Researcher: The target is the ribonuclease P protein component from Eubacteriales.

Target sequence: MRYRPLHHNNEFGRVYAKGKSYVDPALVLYVLKTRSKRTRVGLTATKKIGHAVQRNRARRVMKAAIDEHLDYNIGGYDLVFVARAQTPRLKSWQVSRAVARLFHKAGLPDKALAPDAPPPATRPPEGWAEGK

Starting nanobody, numbered sequentially along the chain: QVQLVESGGGLVQAGGSLRLSCAASGADFSLLDMTWFRQAPGKEREFVAAVLAIEGPTTYLPSVKGRFTISRDNAKNTVYLQMSSLKPEDTAVYYCGGKRILYSARDRSDTYWGQGTQVTVSS

Backbone model:
């Protein structure tokens, strides 16, 4: 993994209490700037999202979007992505667009906008399961 | 002006229970992420529990998980901390915190604190 996962409840608590939260219809992003050189990422999907299958899908689509936009070299951040009720019902490209909007709101560097990055997807090809 | 007022502290024997309340005024409570912190004498302030405004995720300090439950009642503008199986090491002043969630880059990131309520757990 190019960035370290947040695994401990007290790490999530610090991010929630001290970080800035940015809201999008698809998900919520918490950002805490740290002195570490590594960025850590946590994903949260509560029972209010749905059953385990829906929660697992929400985590998977968020993780794919994060991997597309997050450069592990951006320095010290603790980031928590919080799924919303609609997150597991969205396609991965919709969640990717929401992550891009959240990075813009938060002032985070977005690796999909780097000068030599491939062009961002405007819509996914047909048969997403084969291509994503 | 946002105000947070804690109540429900007191003296309790080890193994006992208390319910802390934090009533908010002067803000749209439904847009606040709510936290409990505690501070024992001579120690730094320690995170205890949080409940988020959006979708209501909770998280807990590991040493209190399973014993404490945070909840919120948006109709009463109140967050609660139900404490069970209390231990002498839970003795502290408990503080309620609130932080406004942001919908746009122009929104202010305001953080609010209560004055605290004392919890004392005797052995």

Modeller: All structures and binding outcomes here are predictions from a modelled interface, not measurements.

Researcher: In the binder's CDR3, Leu102 rests against target Lys20 and Tyr22 and pairs its backbone with Ser21 and Val23. What does L102Q do?

Modeller: The mutant ranks about level with the start, which remains the current lead. Gln102 gives up the side-chain packing but keeps the backbone pairing. That suggests the main chain matters more here than the leucine does.

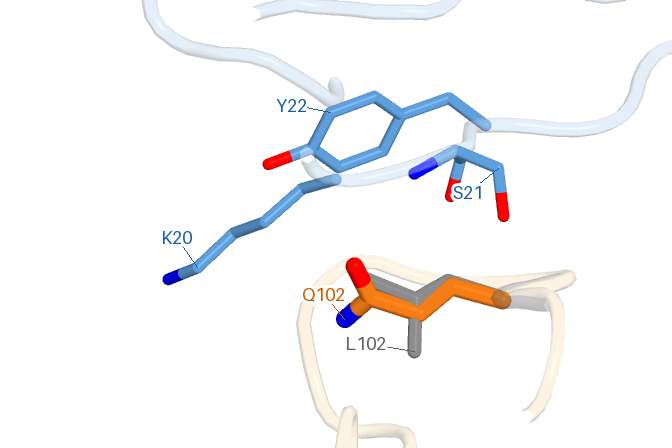
L102Q beside target Lys20, Ser21 and Tyr22, with the old side chain gray, the new one orange and target residues blue. Throughout, dashed lines are the polar contacts of just the one model drawn; the text follows the consensus of the predictions, so the two can differ.

Researcher: And L102Q together with I101V? The neighbouring Ile101 lies against target Ser21 and Val23.

Modeller: That pair comes out ahead in the prediction and becomes the current lead. Val101 touches the same residues, and Gln102 still pairs with the target strand. Since L102Q alone is neutral, the smaller valine appears to tip the balance, though the contacts don't show how.

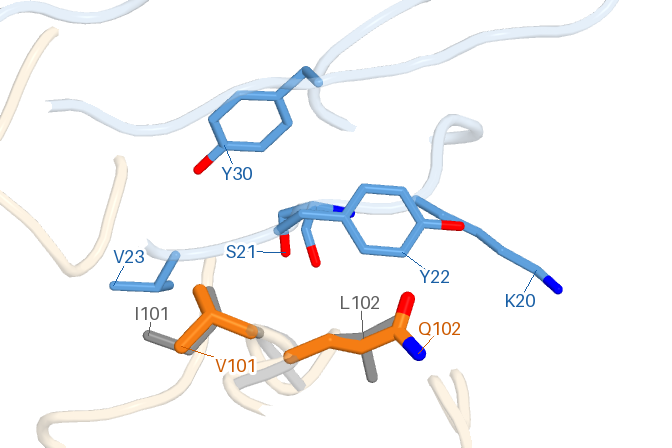
I101V and L102Q with target Lys20, Ser21, Tyr22, Val23 and Tyr30.

Researcher: What about T58M in CDR2 with S104D in CDR3? Neither old residue has a stable contact with the target.

Modeller: Computed binding goes up, and both edits join the current lead. Neither new side chain settles on the target, while binder Thr59 trades packing on target Tyr16 for Asn9. The effect may be indirect, and neither edit can be credited separately.

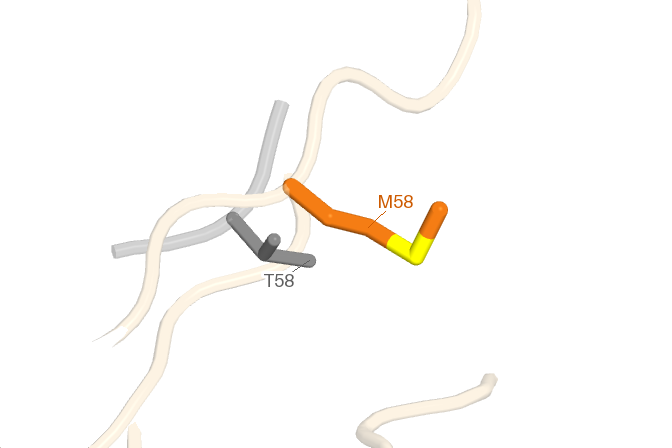
T58M, with no target residue near enough to draw.

Researcher: Asp110 in CDR3 also makes no lasting contact. How does D110Y fare?

Modeller: It ranks higher and is carried forward into the current lead. Tyr110 stays off the target too, but other contacts rearrange. Binder Phe37 meets target Gly13, Lys99 hydrogen-bonds to the backbone of target Lys18, and Gln102 reaches target Val23, while Val101 and Thr59 lose some packing. The tyrosine may help by changing how CDR3 sits.

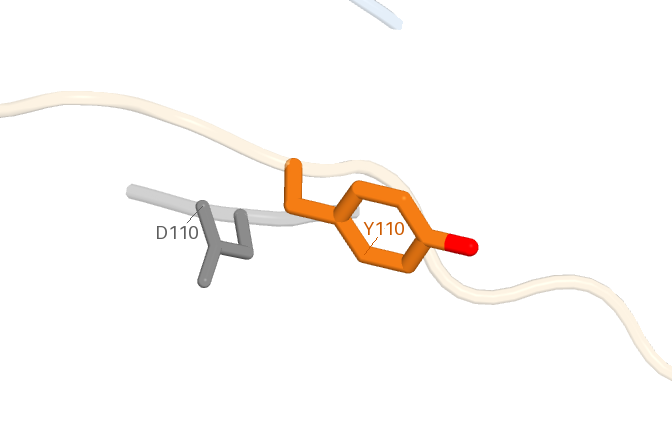
D110Y, with no target residue within drawing range.

Researcher: Arg108, in the same loop, has no steady partner on the target either. What happens with R108S?

Modeller: The mutant is predicted to bind much more weakly. Ser108 makes no contact, and despite some new packing elsewhere, binder Phe37, Phe47 and Leu52 lose links to target Gly13, Asn10 and Val82, respectively. Arginine might support the loop's shape, but no direct contact explains the drop.

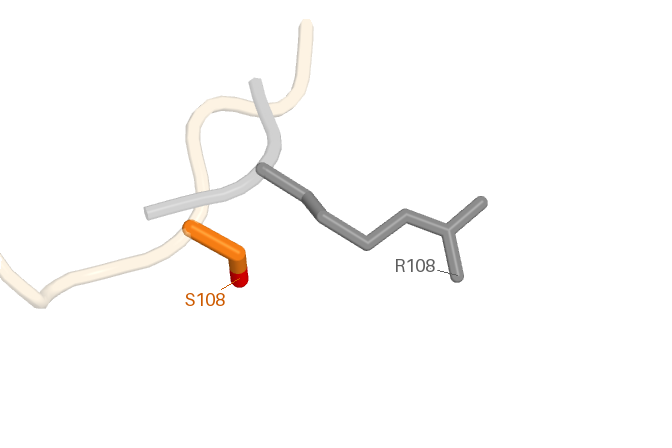
R108S, shown without target residues because none is close.

Researcher: Take V101A with A105G in CDR3. Val101 now only grazes target Ser21. Binder Ala105 hydrogen-bonds through its backbone to target Lys20 and Lys105, and sits against target Ala106.

Modeller: This ranks far below the current lead. The binder shifts, Ala101 only brushes the target strand, and Gly105 holds none of alanine's contacts. Glycine may leave the loop too flexible to keep those bonds, though V101A could contribute.

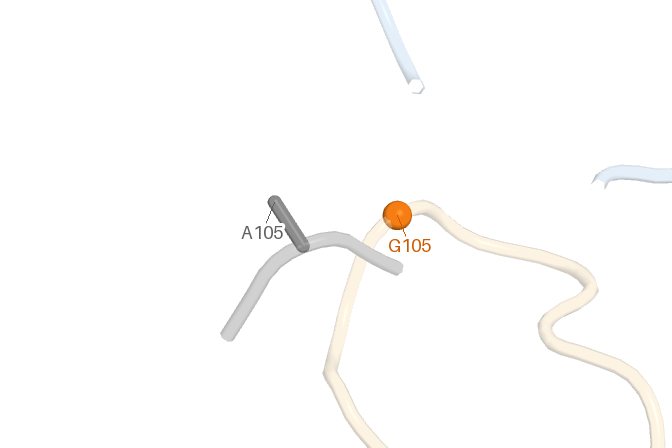
A105G with the earlier binder overlaid on the mutant's pose, and no target residue near enough to draw.

Researcher: Glu55 in CDR2 forms a salt bridge with target Arg84 and a hydrogen bond to the backbone of Ala85. What does E55A give?

Modeller: It is less likely to bind, by the model, so Glu55 stays. Ala55 touches target Val82, but a methyl group can neither pair with a charge nor accept a hydrogen bond. Losing those polar links is the probable cost.

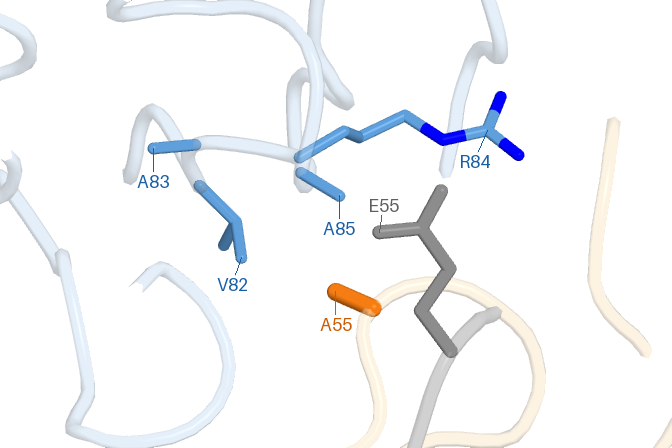
E55A with target Val82, Ala83, Arg84 and Ala85.

Researcher: How about I54F with S109D? Ile54 in CDR2 nestles against target Val23, Val28 and Arg84, and Ser109 in CDR3 lies against target Lys20.

Modeller: Computed binding goes down, and neither edit is kept. Phe54 reaches the same partners, but Asp109 leaves Lys20 despite its opposite charge. The binder moves, taking its Thr35 and Phe37 off target Ala17. The ring may fit the patch less well than isoleucine, although either edit could be responsible.

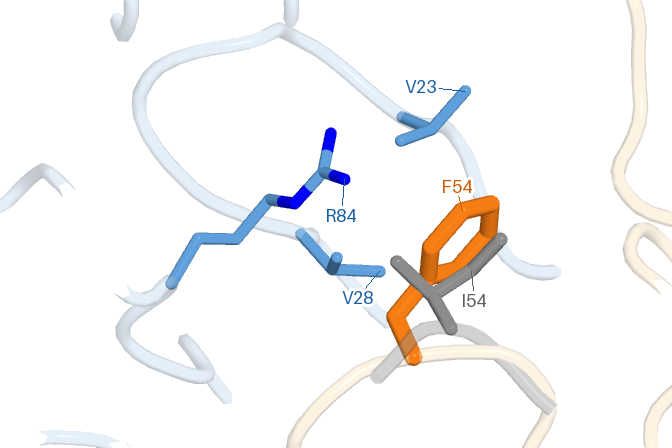
I54F with target Val23, Val28 and Arg84.

Researcher: In the current lead, Tyr103 of CDR3 lies along target Lys20, Ser21 and Tyr22, pairing backbones with Ser21. Asp104 lightly touches target Lys20, Tyr22 and Lys105. What of Y103R with D104G?

Modeller: They come out far behind in the prediction. The pose changes, Arg103 merely skims target Lys105, and Gly104 has no stable contact. Adding a positive charge and removing a negative one beside these lysines is plausibly unfavorable, as is losing the ring, but the effects can't be separated.

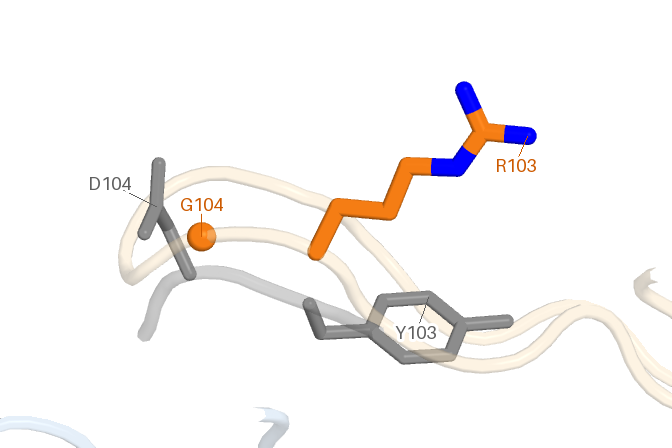
Y103R and D104G with the earlier binder overlaid on the mutant's pose, and no target residue close enough to draw.

Researcher: Gly56 in CDR2 just reaches target Lys48, and the backbone of Asp107 in CDR3 hydrogen-bonds to target Lys20. What do G56R and D107G do together?

Modeller: The mutant is much less likely to bind, by the model. In a shifted pose, Arg56 lies against Lys48 and Gly107 loses the bond to Lys20. Position 56 may need glycine's backbone freedom, or CDR3 may need its aspartate, or both.

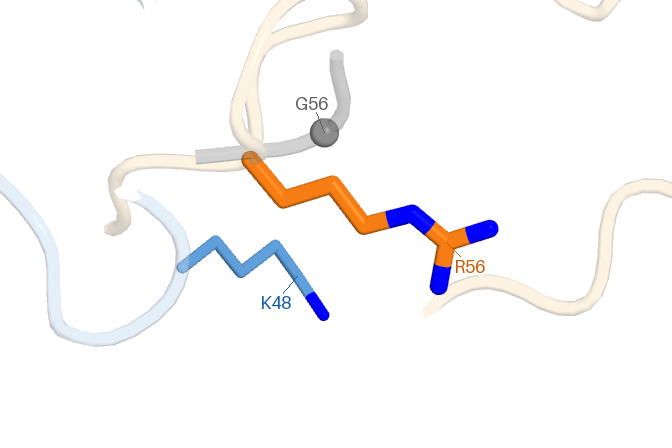
G56R next to target Lys48.

Researcher: Asp33 in CDR1 sits against target Tyr30 and hydrogen-bonds to it. What is the outcome for D33V?

Modeller: It ranks far lower, and the model finds no reliable placement for the binder, so there are no new contacts to describe. Valine cannot accept a hydrogen bond from the tyrosine hydroxyl, which suggests that this bond helps anchor the complex.

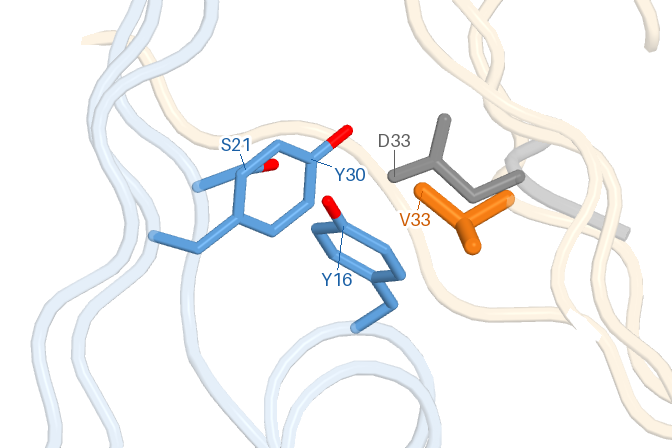
D33V with target Tyr16, Ser21 and Tyr30.

Researcher: What about D107Y alone, at the CDR3 residue whose backbone bonds to target Lys20?

Modeller: Computed binding falls sharply. Tyr107 finds no lasting partner, and the binder shifts. The bond disappears with both glycine and tyrosine, so aspartate's side chain may hold the backbone in position, perhaps helped by its attraction to the lysine.

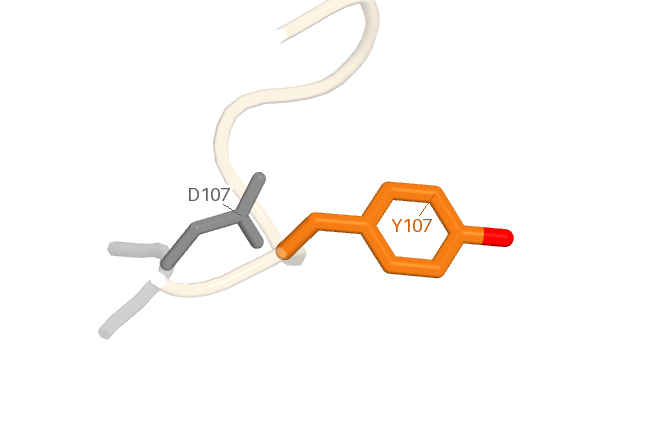
D107Y with the earlier binder overlaid on the mutant's pose, and no target residue in drawing range.

Researcher: And G56S with S109W? Binder Gly56 brushes target Lys48, and Ser109 rests on target Lys20.

Modeller: The prediction puts this mutant well behind the current lead. Ser56 hydrogen-bonds to Lys48 and Trp109 keeps contact with Lys20, yet binder Phe37, Phe47 and Leu52 all lose interactions. Either larger residue could be disturbing the wider fit.

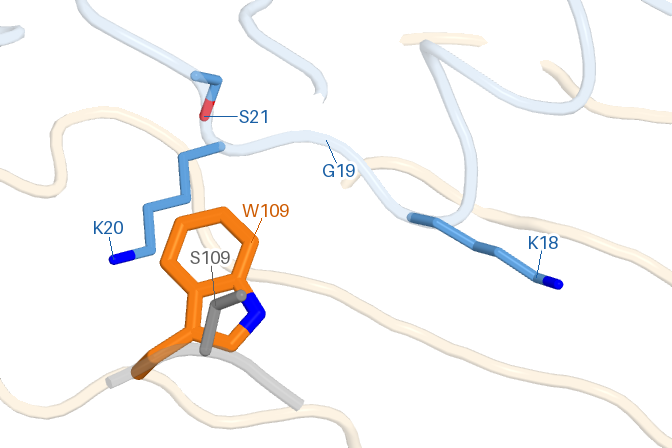
S109W with target Lys18, Gly19, Lys20 and Ser21.

Researcher: Consider G56D with D104A. Both binder residues make only light contact, Gly56 with target Lys48 and Asp104 with target Lys20, Tyr22 and Lys105.

Modeller: It is predicted to bind far more weakly. Asp56 forms a salt bridge with Lys48, but Ala104 loses touch, and the binder slides, giving up contacts on the target helix around Gly13 and Ala17. A new charge pair apparently cannot make up for that. Losing either the glycine or Asp104 could be the cause.

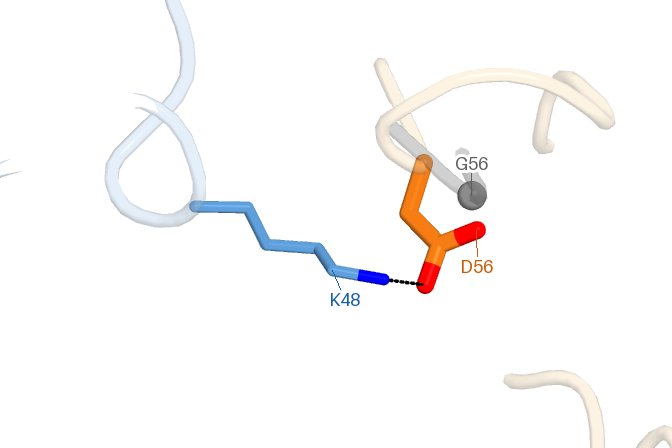
G56D beside target Lys48.

Researcher: Thr35 in CDR1 presses against target Ala17. What does T35S change?

Modeller: The mutant ranks much lower. Ser35 hardly reaches Ala17, and binder Phe37 swaps target Gly13 for Lys18. Serine lacks only threonine's methyl group, so that methyl probably fills a small space against the helix and helps seat the framework.

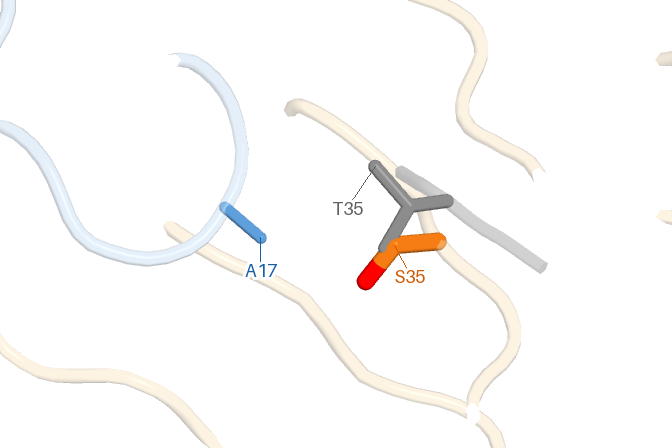
T35S next to target Ala17.

Researcher: What about D33K with G56W? Binder Asp33 bonds to target Tyr30, while Gly56 skims target Lys48.

Modeller: Computed binding drops steeply, with no dependable pose. Lysine, like valine, cannot replace aspartate as a hydrogen-bond acceptor, which may be enough to explain it. Tryptophan's bulk could add to the problem.

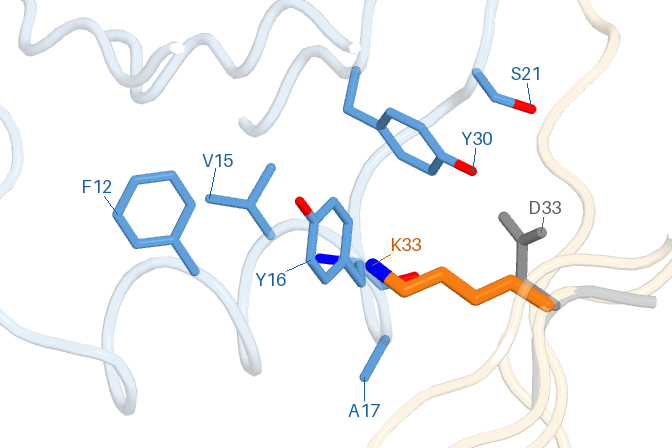
D33K overlaid on the earlier design's pose, with target Phe12, Val15, Tyr16, Ala17, Ser21 and Tyr30.

Researcher: How does I54L with Y103R fare? Binder Ile54 covers target Val23, Val28 and Arg84, and Tyr103 runs along target Lys20 to Tyr22.

Modeller: It comes out far behind in the prediction, and the binder's placement is too uncertain to read contacts from. Both mutants containing Y103R rank poorly, which points toward arginine being unsuited to this lysine-rich stretch. Each carries another edit, however, and leucine's different branching may matter here.

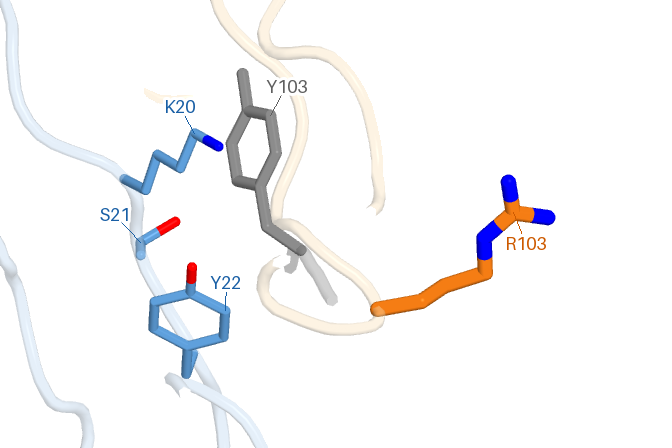
Y103R with target Lys20, Ser21 and Tyr22.

Researcher: Thr111 in CDR3 hydrogen-bonds to the backbone of target Ala17. What does T111H do?

Modeller: By the model, it is far less likely to bind. His111 only grazes Ala17, the hydrogen bond is gone, and the binder shifts so that its Thr35 also leaves Ala17. A short hydroxyl-bearing side chain seems to reach that backbone in a way the larger ring cannot.

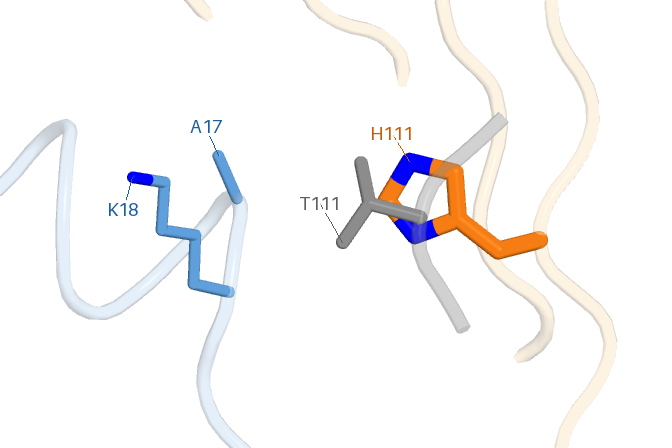
T111H with target Ala17 and Lys18.

Researcher: Which design is best overall?

Modeller: The current lead, carrying T58M, I101V, L102Q, S104D and D110Y. It ranks far higher than the start, and its predicted interface is confident.

Its sequence: QVQLVESGGGLVQAGGSLRLSCAASGADFSLLDMTWFRQAPGKEREFVAAVLAIEGPMTYLPSVKGRFTISRDNAKNTVYLQMSSLKPEDTAVYYCGGKRVQYDARDRSYTYWGQGTQVTVSS

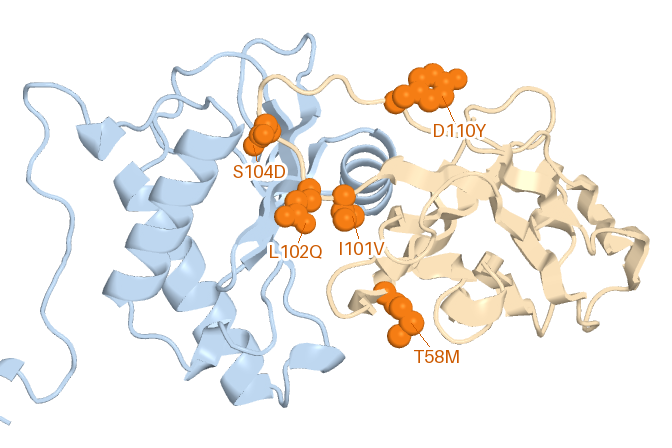
The whole final complex, with the target pale blue, the binder pale orange and side chains that differ from the start as orange spheres.

Researcher: What does this target want from a binder?

Modeller: The predictions favor precisely placed polar groups: a hydrogen-bond acceptor at binder Asp33 for target Tyr30, an acid at Glu55 for target Arg84, and threonines at binder positions 35 and 111, offering a methyl and a hydroxyl to target Ala17. Around these, binder Phe37 and Phe47 cover the target helix, while Leu52 and Ile54 supply aliphatic packing near target Tyr30 and Val28.

In CDR3, they favor backbone pairing from Gln102 and Tyr103 to target Ser21, with the tyrosine ring along that strand. Binder Ala105 and Asp107 add backbone bonds to target Lys20. Arg108 and Tyr110 are favored despite having no steady target contact, possibly because they shape the loop.

The model disfavors removing those polar groups or trimming Thr35. From paired edits only, it also cautions against arginine at binder position 103, new glycines in CDR3, and replacing Ile54, Asp104 or Ser109. Every mutant replacing binder Gly56 ranks far lower, even with a new bond to target Lys48, though each includes another edit. Overall, the predictions favor preserving the fit across the target's helix and strand over adding an isolated contact.